# A nanobody against NusG, one variant at a time

The target is the transcription termination/antitermination protein NusG from Eubacteriales: MDTKDERKWYAVFVTTGEEDKVKERIHFRMYDELKALVPKRRMRERKEGKWQERIRPLFPGYVLLNGQINNRTYNLISDIPGVIRLLKDTNGPQEIHENEIWVLLRLMAENEVIGSSKLYVQDEKIKVIEGPLMGLEGYIKAVNKRKGRVKVFLSLMGEPRIVELCITMVQPA

The starting binder is a nanobody (VHH): EVQLVESGGGLVQTGDSLRLSCAASGSLSAATQAAWFRQAPGKQRELVARVFGSFVTYYADFAKVRFTISRDTAKQTVYLQMSSLRPEDTAVYYCAVRLGKKDYWGQGTQVTVSS

The predicted pose of the binder on its target:
Amino acid sequence: MDTKDERKWYAVFVTTGEEDKVKERIHFRMYDELKALVPKRRMRERKEGKWQERIRPLFPGYVLLNGQINNRTYNLISDIPGVIRLLKDTNGPQEIHENEIWVLLRLMAENEVIGSSKLYVQDEKIKVIEGPLMGLEGYIKAVNKRKGRVKVFLSLMGEPRIVELCITMVQPA
Amino acid sequence: EVQLVESGGGLVQTGDSLRLSCAASGSLSAATQAAWFRQAPGKQRELVARVFGSFVTYYADFAKVRFTISRDTAKQTVYLQMSSLRPEDTAVYYCAVRLGKKDYWGQGTQVTVSS
């Protein structure tokens, strides 16, 4: 017995800054056929001497799609304002690898906006005790204690993507 | 290795609501999909609802308006909220989750809707 779902994940390259607008346009035109996702992260940034919290796309310029893409939906997506192109290879629309999407869905398991994680470093090993990075320590490539950030090594469509996520350093228990 | 146990089924009348729960013996934080299926006697098992992560949901046509799938990752539980139940909703309801590349299934819970 297996769960069959013919829907796959795809990526659409869009004008940077237009990700949410393109998501809304896709849902307006193709609500029942495609679900659009813009993975986001919550960041603390210092601008002009003041700390502020910003929500940023995880992958600027990309909108992820779940559904079935045929010639009709492909053409409709291509005509949406802000869309540069649906990512494809020689065989047509290119699927996001299941292992790539699995990591993203796990990071967003509790919230579509990826929040902060609590971690400590002991004996040169990273231990996440709370938050979206729990159990994903192997994806962390660098810890910046001063900024309260980590560099996370992800992959999208087979291409490496290094992203920063917020953390809180805590003491070992 | 995760065990899934459904609960919340029973005998109800047409128009009633039920909330099915699916409790996991371990963490579901790594689960990329969760779903509910149902099987009536003499029929094939059919999808009721599916969720990718906790928020990209899909429903069979018969469920789109009346049923809602959700997850509570803190409680390691998957839910199916059913409303406006009909006799044709009578079936054994199964919870399923995907962890890594493997699917795990519960043993099912009976829902019977009387006229």
């Amino acid at each position: 017995m297996d769960t069959k779902d013919e829907r796959k994940w795809y990526a659409v390259f869009v004008t940077t800054g237009e990700e949410d607008k393109v998501k809304e346009r896709i849902h307006f035109r193709m609500y029942d056929e495609l679900k659009a996702l813009v993975p986001k992260r919550r960041m603390r940034e210092r601008k002009e001497g003041k700390w502020q919290e910003r929500i940023r796309p995880l992958f600027p310029g990309y909108v992820l799609l779940n559904g079935q893409i045929n010639n009709r939906t492909y053409n409709l997506i291509s005509d949406i304002p802000g869309v540069i192109r649906l990512l494809k290879d020689t065989n047509g629309p290119q699927e996001i690898h299941e292992n790539e999407i699995w990591v993203l869905l796990r990071l967003m398991a509790e919230n579509e906006v990826i929040g902060s994680s609590k971690l400590y470093v002991q004996d040169e090993k990273i231990k996440v005790i709370e938050g979206p990075l729990m159990g994903l320590e192997g994806y962390i490539k660098a810890v910046n204690k001063r900024k309260g950030r980590v560099k996370v090594f992800l992959s999208l469509m087979g291409e490496p993507r290094i992203v920063e996520l917020c953390i809180t350093m805590v003491q070992p228990a | 290795e995760v065990q899934l146990v459904e609960s919340g089924g029973g005998l109800v009348q047409t128009g009633d609501s039920l909330r099915l729960s699916c409790a996991a013996s371990g963490s579901l934080s790594a689960a990329t999909q969760a779903a509910w299926f149902r099987q009536a006697p003499g029929k094939q098992r059919e999808l009721v609802a599916r969720v990718f992560g906790s928020f990209v949901t899909y429903y069979a046509d018969f469920a789109k308006v009346r049923f809602t799938i959700s997850r509570d990752t803190a409680k390691q539980t998957v839910y199916l909220q059913m409303s406006s139940l009909r006799p044709e909703d009578t079936a054994v309801y199964y919870c399923a989750v995907r962890l890594g590349k493997k699917d795990y299934w519960g043993q099912g819970t009976q829902v019977t809707v009387s006229s």

Residues are numbered sequentially along each chain, not by an antibody scheme. Nothing here was tested at the bench: the structures and all effects on binding are a model's predictions.

## The site

The nanobody sits against target strand residues W9, K35, L37 and N66, and helical residues W102, L105, R106 and M108. To one side lies the target's A109–E112 loop, and to another its N-terminal stretch. The binder's CDR1 faces the helical residues, CDR2 spans strands and helix, and the framework meets the N terminus.

Each variant is built on, and compared with, the working design, meaning the best so far. Substitutions always refer to the binder.

## CDR2 and the helical face

The first variant, S54→D/D103→E, is predicted to weaken binding. In CDR2, S54 hydrogen-bonds to the backbone of target A109, while D103 in CDR3 only grazes target D2. The variant cannot be placed reliably, so its new contacts are unknown. Aspartate cannot donate a hydrogen bond as serine does, and a longer acid near D2 might be repelled, but either substitution could be responsible.

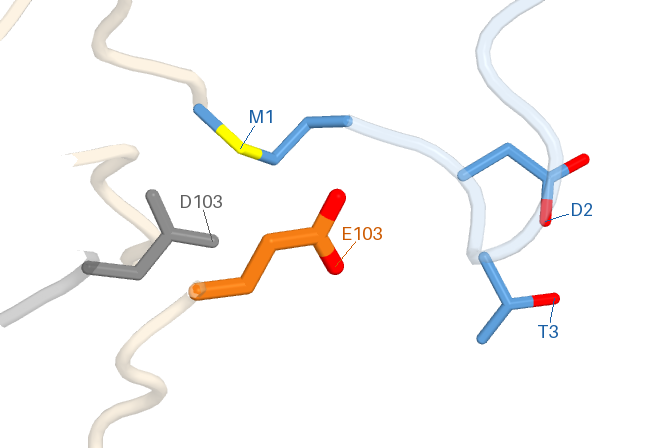
D103→E beside target M1, D2 and T3, with the old side chain in gray, the new one in orange and the target's residues in blue. Dashes in these pictures mark polar contacts in a single prediction; some don't hold up in repeat predictions, and the text doesn't count them.

T32→K, in CDR1, ranks lower than the working design. The threonine rests against target W102 and L105, and with lysine the pose becomes uncertain. A long, charged side chain is plausibly a poor match for this nonpolar surface.

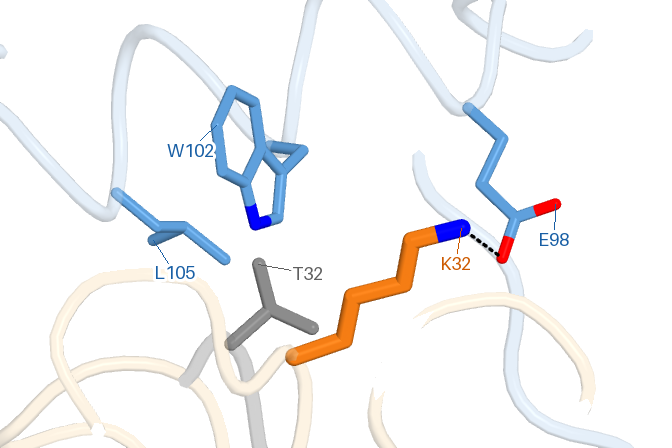
T32→K with target E98, W102 and L105.

F55→D, in CDR2, is strongly disfavored by the calculation. The phenylalanine lies against target L37, M108 and E112, and the variant has no dependable pose. Aspartate would remove a broad nonpolar surface and put a negative charge near E112, both likely costs.

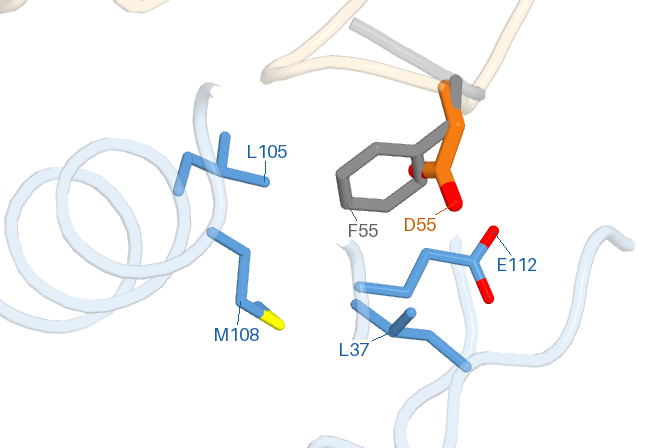
F55→D, laid onto the earlier design's pose, with target L37, L105, M108 and E112.

At the same position, F55→M is predicted to be harmful. Again the model settles on no clear arrangement to replace the ring's contacts. Methionine is nonpolar, so hydrophobicity alone seems insufficient here, and shape or flexibility may matter too.

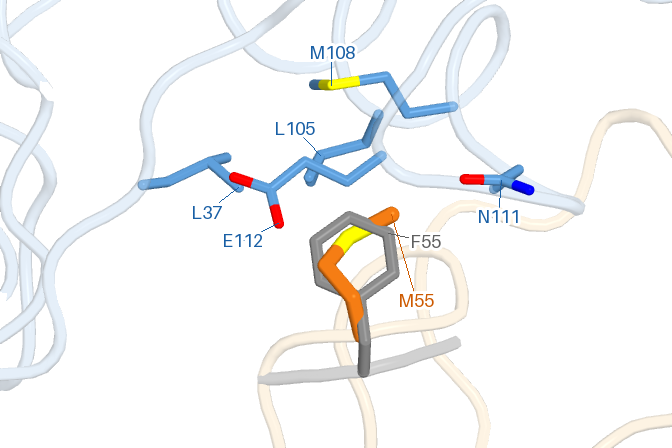
F55→M among target L37, L105, M108, N111 and E112.

The calculation disfavors G53→L, also in CDR2. The glycine just brushes target L105, and the leucine variant's placement is doubtful. There may be no room for a side chain, or the loop may need a backbone conformation that glycine adopts more easily.

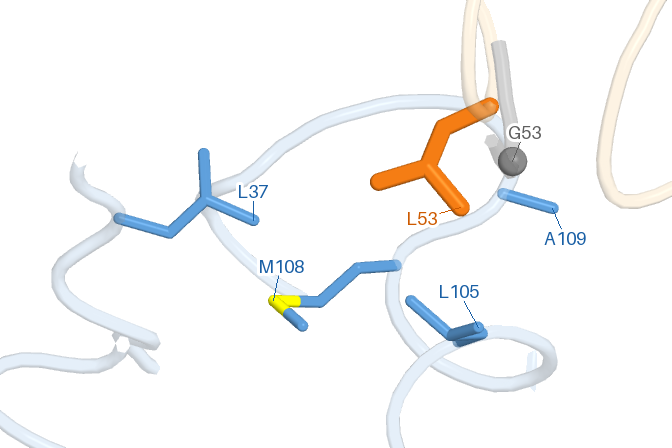
G53→L near target L37, L105, M108 and A109.

F55→V is predicted to be harmless, ranking about level with the working design. Valine keeps the phenylalanine's contacts with target L37, M108 and E112. Binder S54 trades its hydrogen bond to target A109 for bonding to the backbone of M108, and binder R50 loses its packing against target D5. A ring is apparently not essential if the loop can adjust. With no gain, the starting sequence remains the working design.

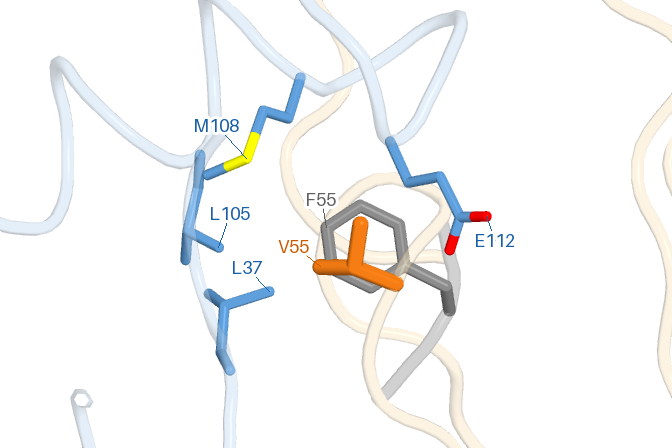
F55→V against target L37, L105, M108 and E112.

## Across the three binding loops

V56→I/K101→L is predicted to strengthen binding. In CDR2, V56 contacts only target K35, whereas isoleucine also reaches W9 and L37. In CDR3, K101 has no consistent partner, whereas leucine lies against target E98 and W102. Both substitutions plausibly bury more nonpolar surface, though their shares cannot be separated. The pair is carried forward in the working design.

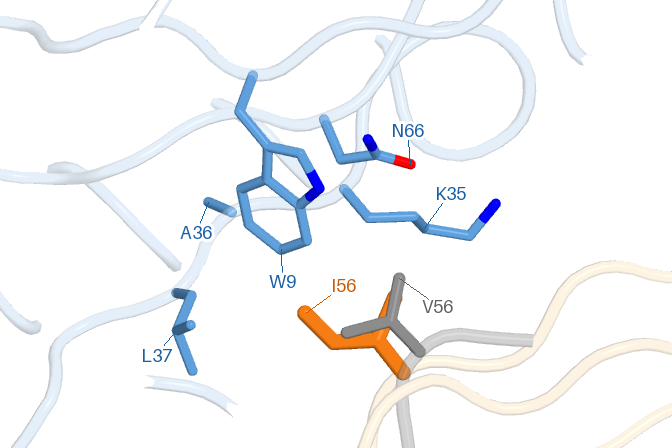
V56→I with target W9, K35, A36, L37 and N66.

In CDR1, Q33→E/A34→S leaves the ranking essentially unchanged. Glutamate touches target M1 as the similarly shaped glutamine does, and position 34 makes no lasting contact with either side chain. The pair is not kept.

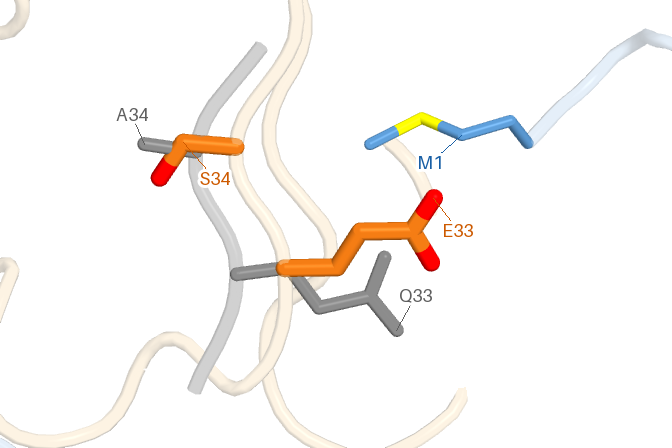
Q33→E/A34→S near target M1.

F55→I/D103→L ranks lower. In the working design, F55 retains its contacts with target L37, M108 and E112, and D103 now lies against target M1 and hydrogen-bonds to its backbone. The variant gives no trustworthy pose. Leucine's side chain cannot make that bond, and isoleucine may fit differently from valine, but the loss cannot be assigned to either alone.

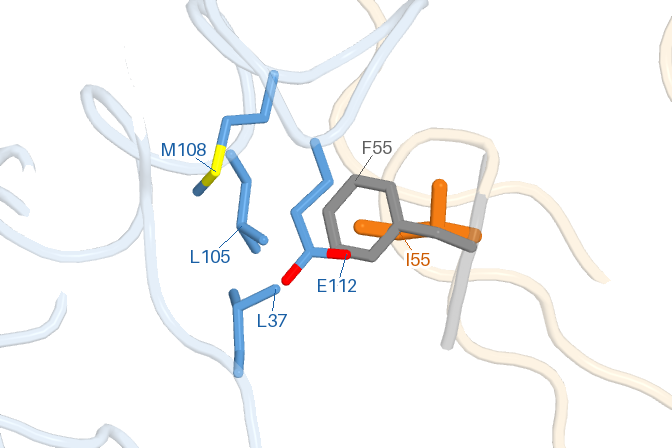
F55→I beside target L37, L105, M108 and E112.

A30→T, in CDR1, is predicted to be neutral. Threonine meets target R106, just as alanine does, and finds no further partner. Elsewhere, the bond from binder S54 to target A109 disappears, as do the contacts of binder T73 with target E110 and binder L101 with target E98. The working design keeps its alanine.

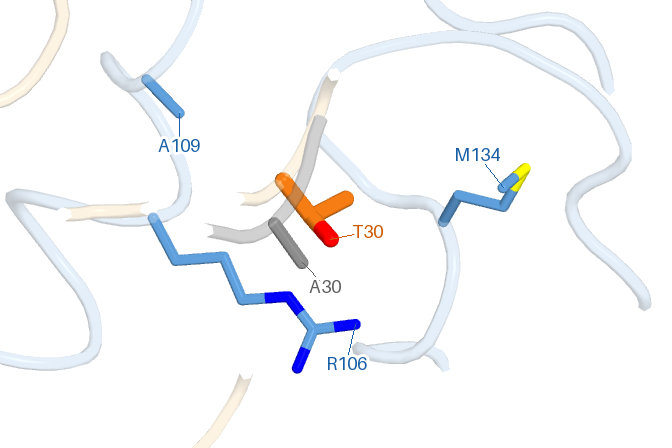
A30→T with target R106, A109 and M134.

A30→F is favored by the calculation. The ring keeps the contact with target R106 and extends to M134, which neither smaller residue reaches. Aromatic rings pair well with both arginine and methionine, so the extra reach is a reasonable explanation. Binder F55 also gains target L105, while binder S54 loses its bond to target A109 and binder I56 loses target L37. F30 joins the working design.

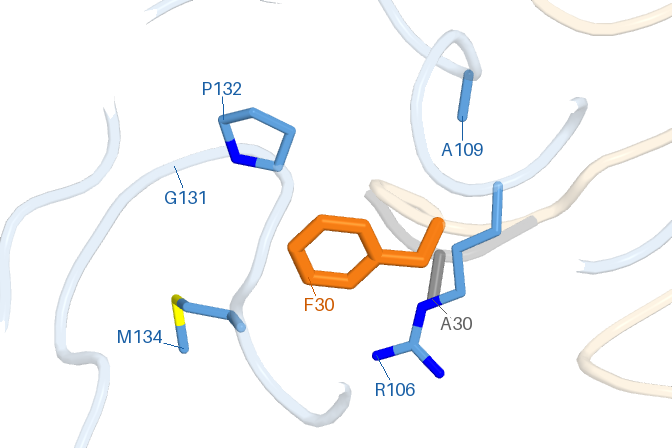
A30→F among target R106, A109, G131, P132 and M134.

## CDR3, the N terminus and the strands

A96→Q, at the base of CDR3, ranks about the same as the working design. Alanine touches target M1, but glutamine holds no regular contact. Binder D103 and W105 also lose their packing against M1, and W105 picks up target T3. This suggests that the target's N terminus can shift at little cost. The substitution is not adopted.

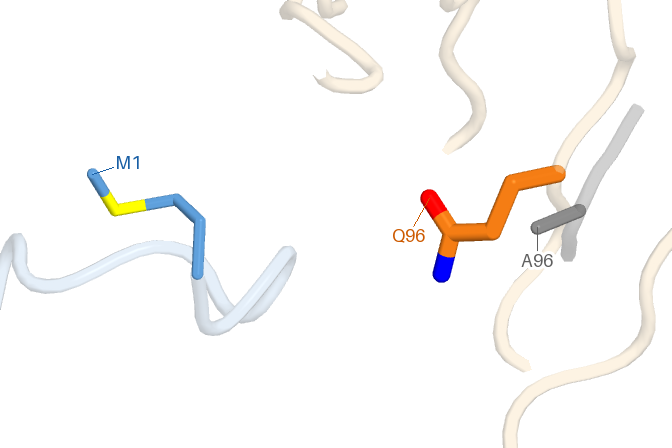
A96→Q near target M1.

The CDR3 pair A96→S/R98→N is predicted to be harmful. Serine gives up alanine's contact with target M1. Binder R98 touches M1 and forms a salt bridge with target E98, whereas asparagine merely skims target W102. Binder G100 and L101 lose their hold on W102, and binder F55 loses target L105. Contacts gained by binder T32, S54 and T57 do not make up the difference. Because glutamine at 96 is tolerated, losing the arginine is the likelier cause, though it is not tested alone.

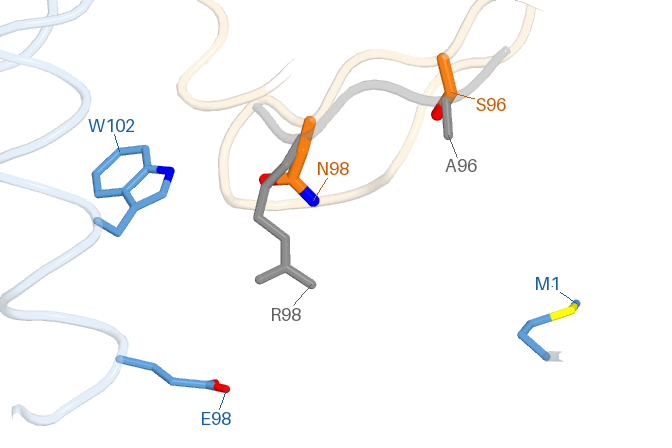
A96→S/R98→N with target M1, E98 and W102.

F52→S, in CDR2, is predicted to weaken binding greatly. The phenylalanine bridges target W9 on a strand and L105 on a helix, and without it no convincing pose emerges. A small polar side chain probably leaves this hydrophobic space unfilled.

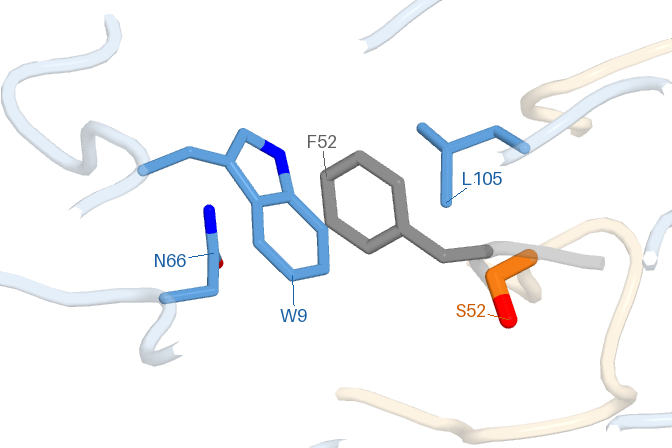
F52→S, laid onto the earlier design's pose, with target W9, N66 and L105.

A96→G is predicted to be harmless. Removing the methyl group reduces the contact with target M1 to a light touch, consistent with this contact contributing little. Alanine stays in the working design.

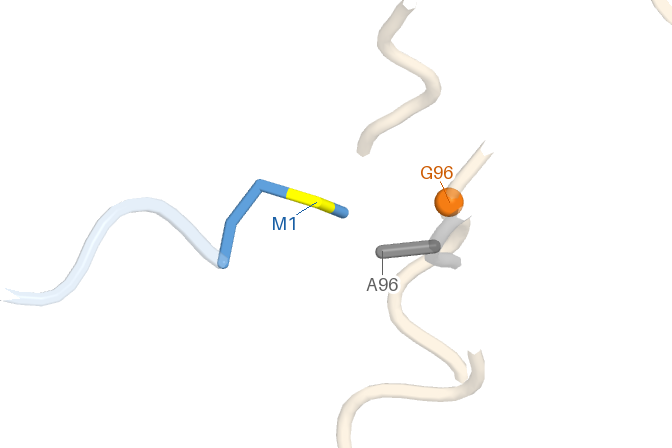
A96→G beside target M1.

G100→D, in CDR3, ranks higher. Glycine makes a backbone hydrogen bond to target W102, while aspartate is only marginally in contact with W102 and R106. The contacts do not explain the gain. Attraction to the positive R106 or a stiffer loop could contribute, but no salt bridge is seen. D100 becomes part of the working design.

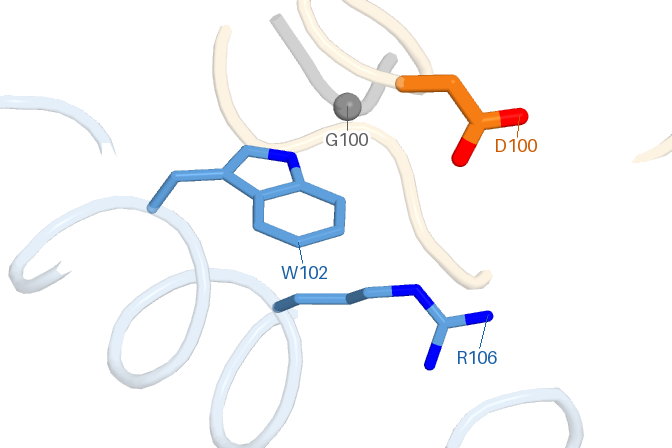
G100→D with target W102 and R106.

In CDR2, S54→G/T57→I is disfavored by the calculation. By now S54 only grazes target A109, E110 and N111, and glycine grazes just A109. Position 57 stays at the fringe of target K35 with either side chain. Binder F55 loses target L105, so the pair may unsettle the loop, although neither substitution can be singled out.

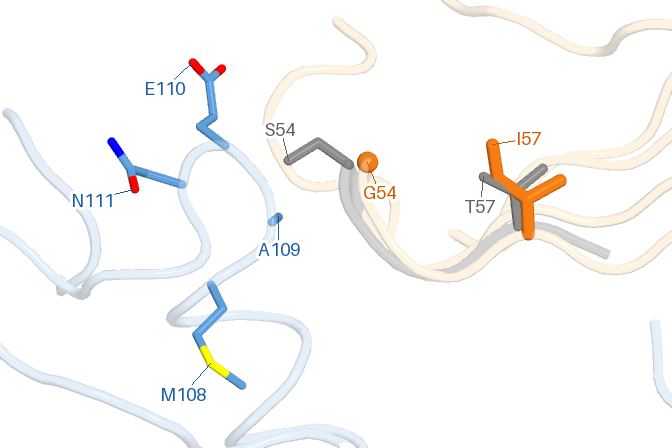
S54→G/T57→I near target M108, A109, E110 and N111.

F52→Y makes no appreciable difference to predicted binding. Tyrosine keeps target W9 but contacts N66 in place of L105. Binder R50 loses both its salt bridge with target D5 and its closeness to the like-charged target R7, changes that may offset each other, and binder F37 gains target T3. Set beside the serine variant, this suggests that a large ring matters more than the exact contacts. The working design retains phenylalanine.

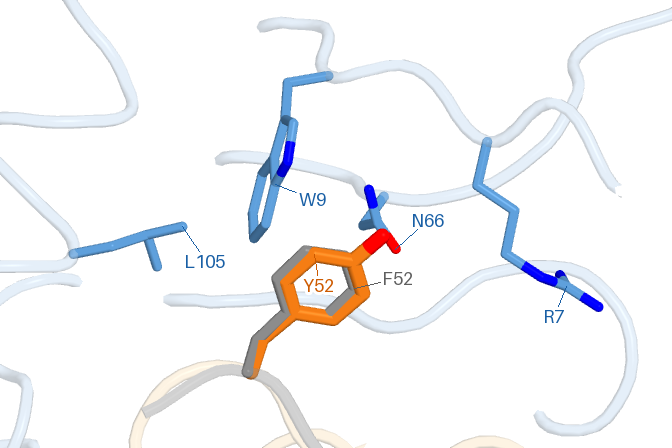
F52→Y among target R7, W9, N66 and L105.

## The whole interface

The best design overall carries A30→F/V56→I/G100→D/K101→L. It ranks far higher than the start, and its predicted interface is of moderate confidence.

Its sequence is: EVQLVESGGGLVQTGDSLRLSCAASGSLSFATQAAWFRQAPGKQRELVARVFGSFITYYADFAKVRFTISRDTAKQTVYLQMSSLRPEDTAVYYCAVRLDLKDYWGQGTQVTVSS

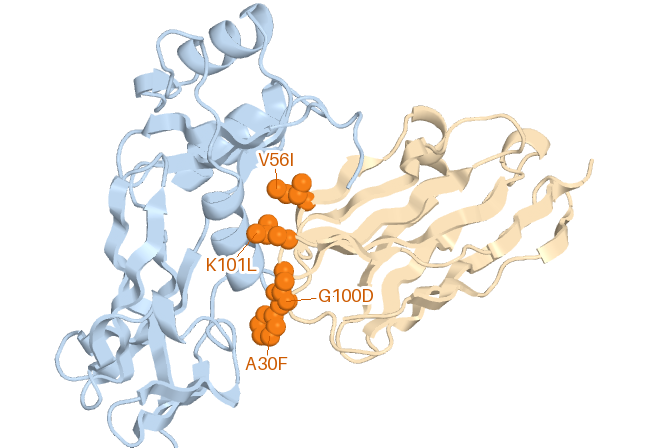
The final complex, with the target in pale blue, the binder in pale orange and the side chains that differ from the start as orange spheres.

Against this target, the predictions favor a largely nonpolar surface spanning the strands and the helical face. Binder position 52 calls for an aromatic ring against target W9. Position 55 does well with phenylalanine or valine against target L37 and M108, though not with every hydrophobic residue. Phenylalanine at 30 reaches target R106 and M134, and I56 with L101, favored as a pair, adds cover over target W9 and W102.

Around these, the predictions favor aspartate at binder position 100 and support keeping binder R98 opposite target E98, while position 96 is comparatively forgiving. Binder Y58 hydrogen-bonds to target N66, but its importance is untested. The calculation argues most strongly against serine at 52 and aspartate at 55, and also against methionine at 55, lysine at 32 and leucine at 53. Changes at 54 and 103 deserve caution, although they rank lower only in combination with another substitution.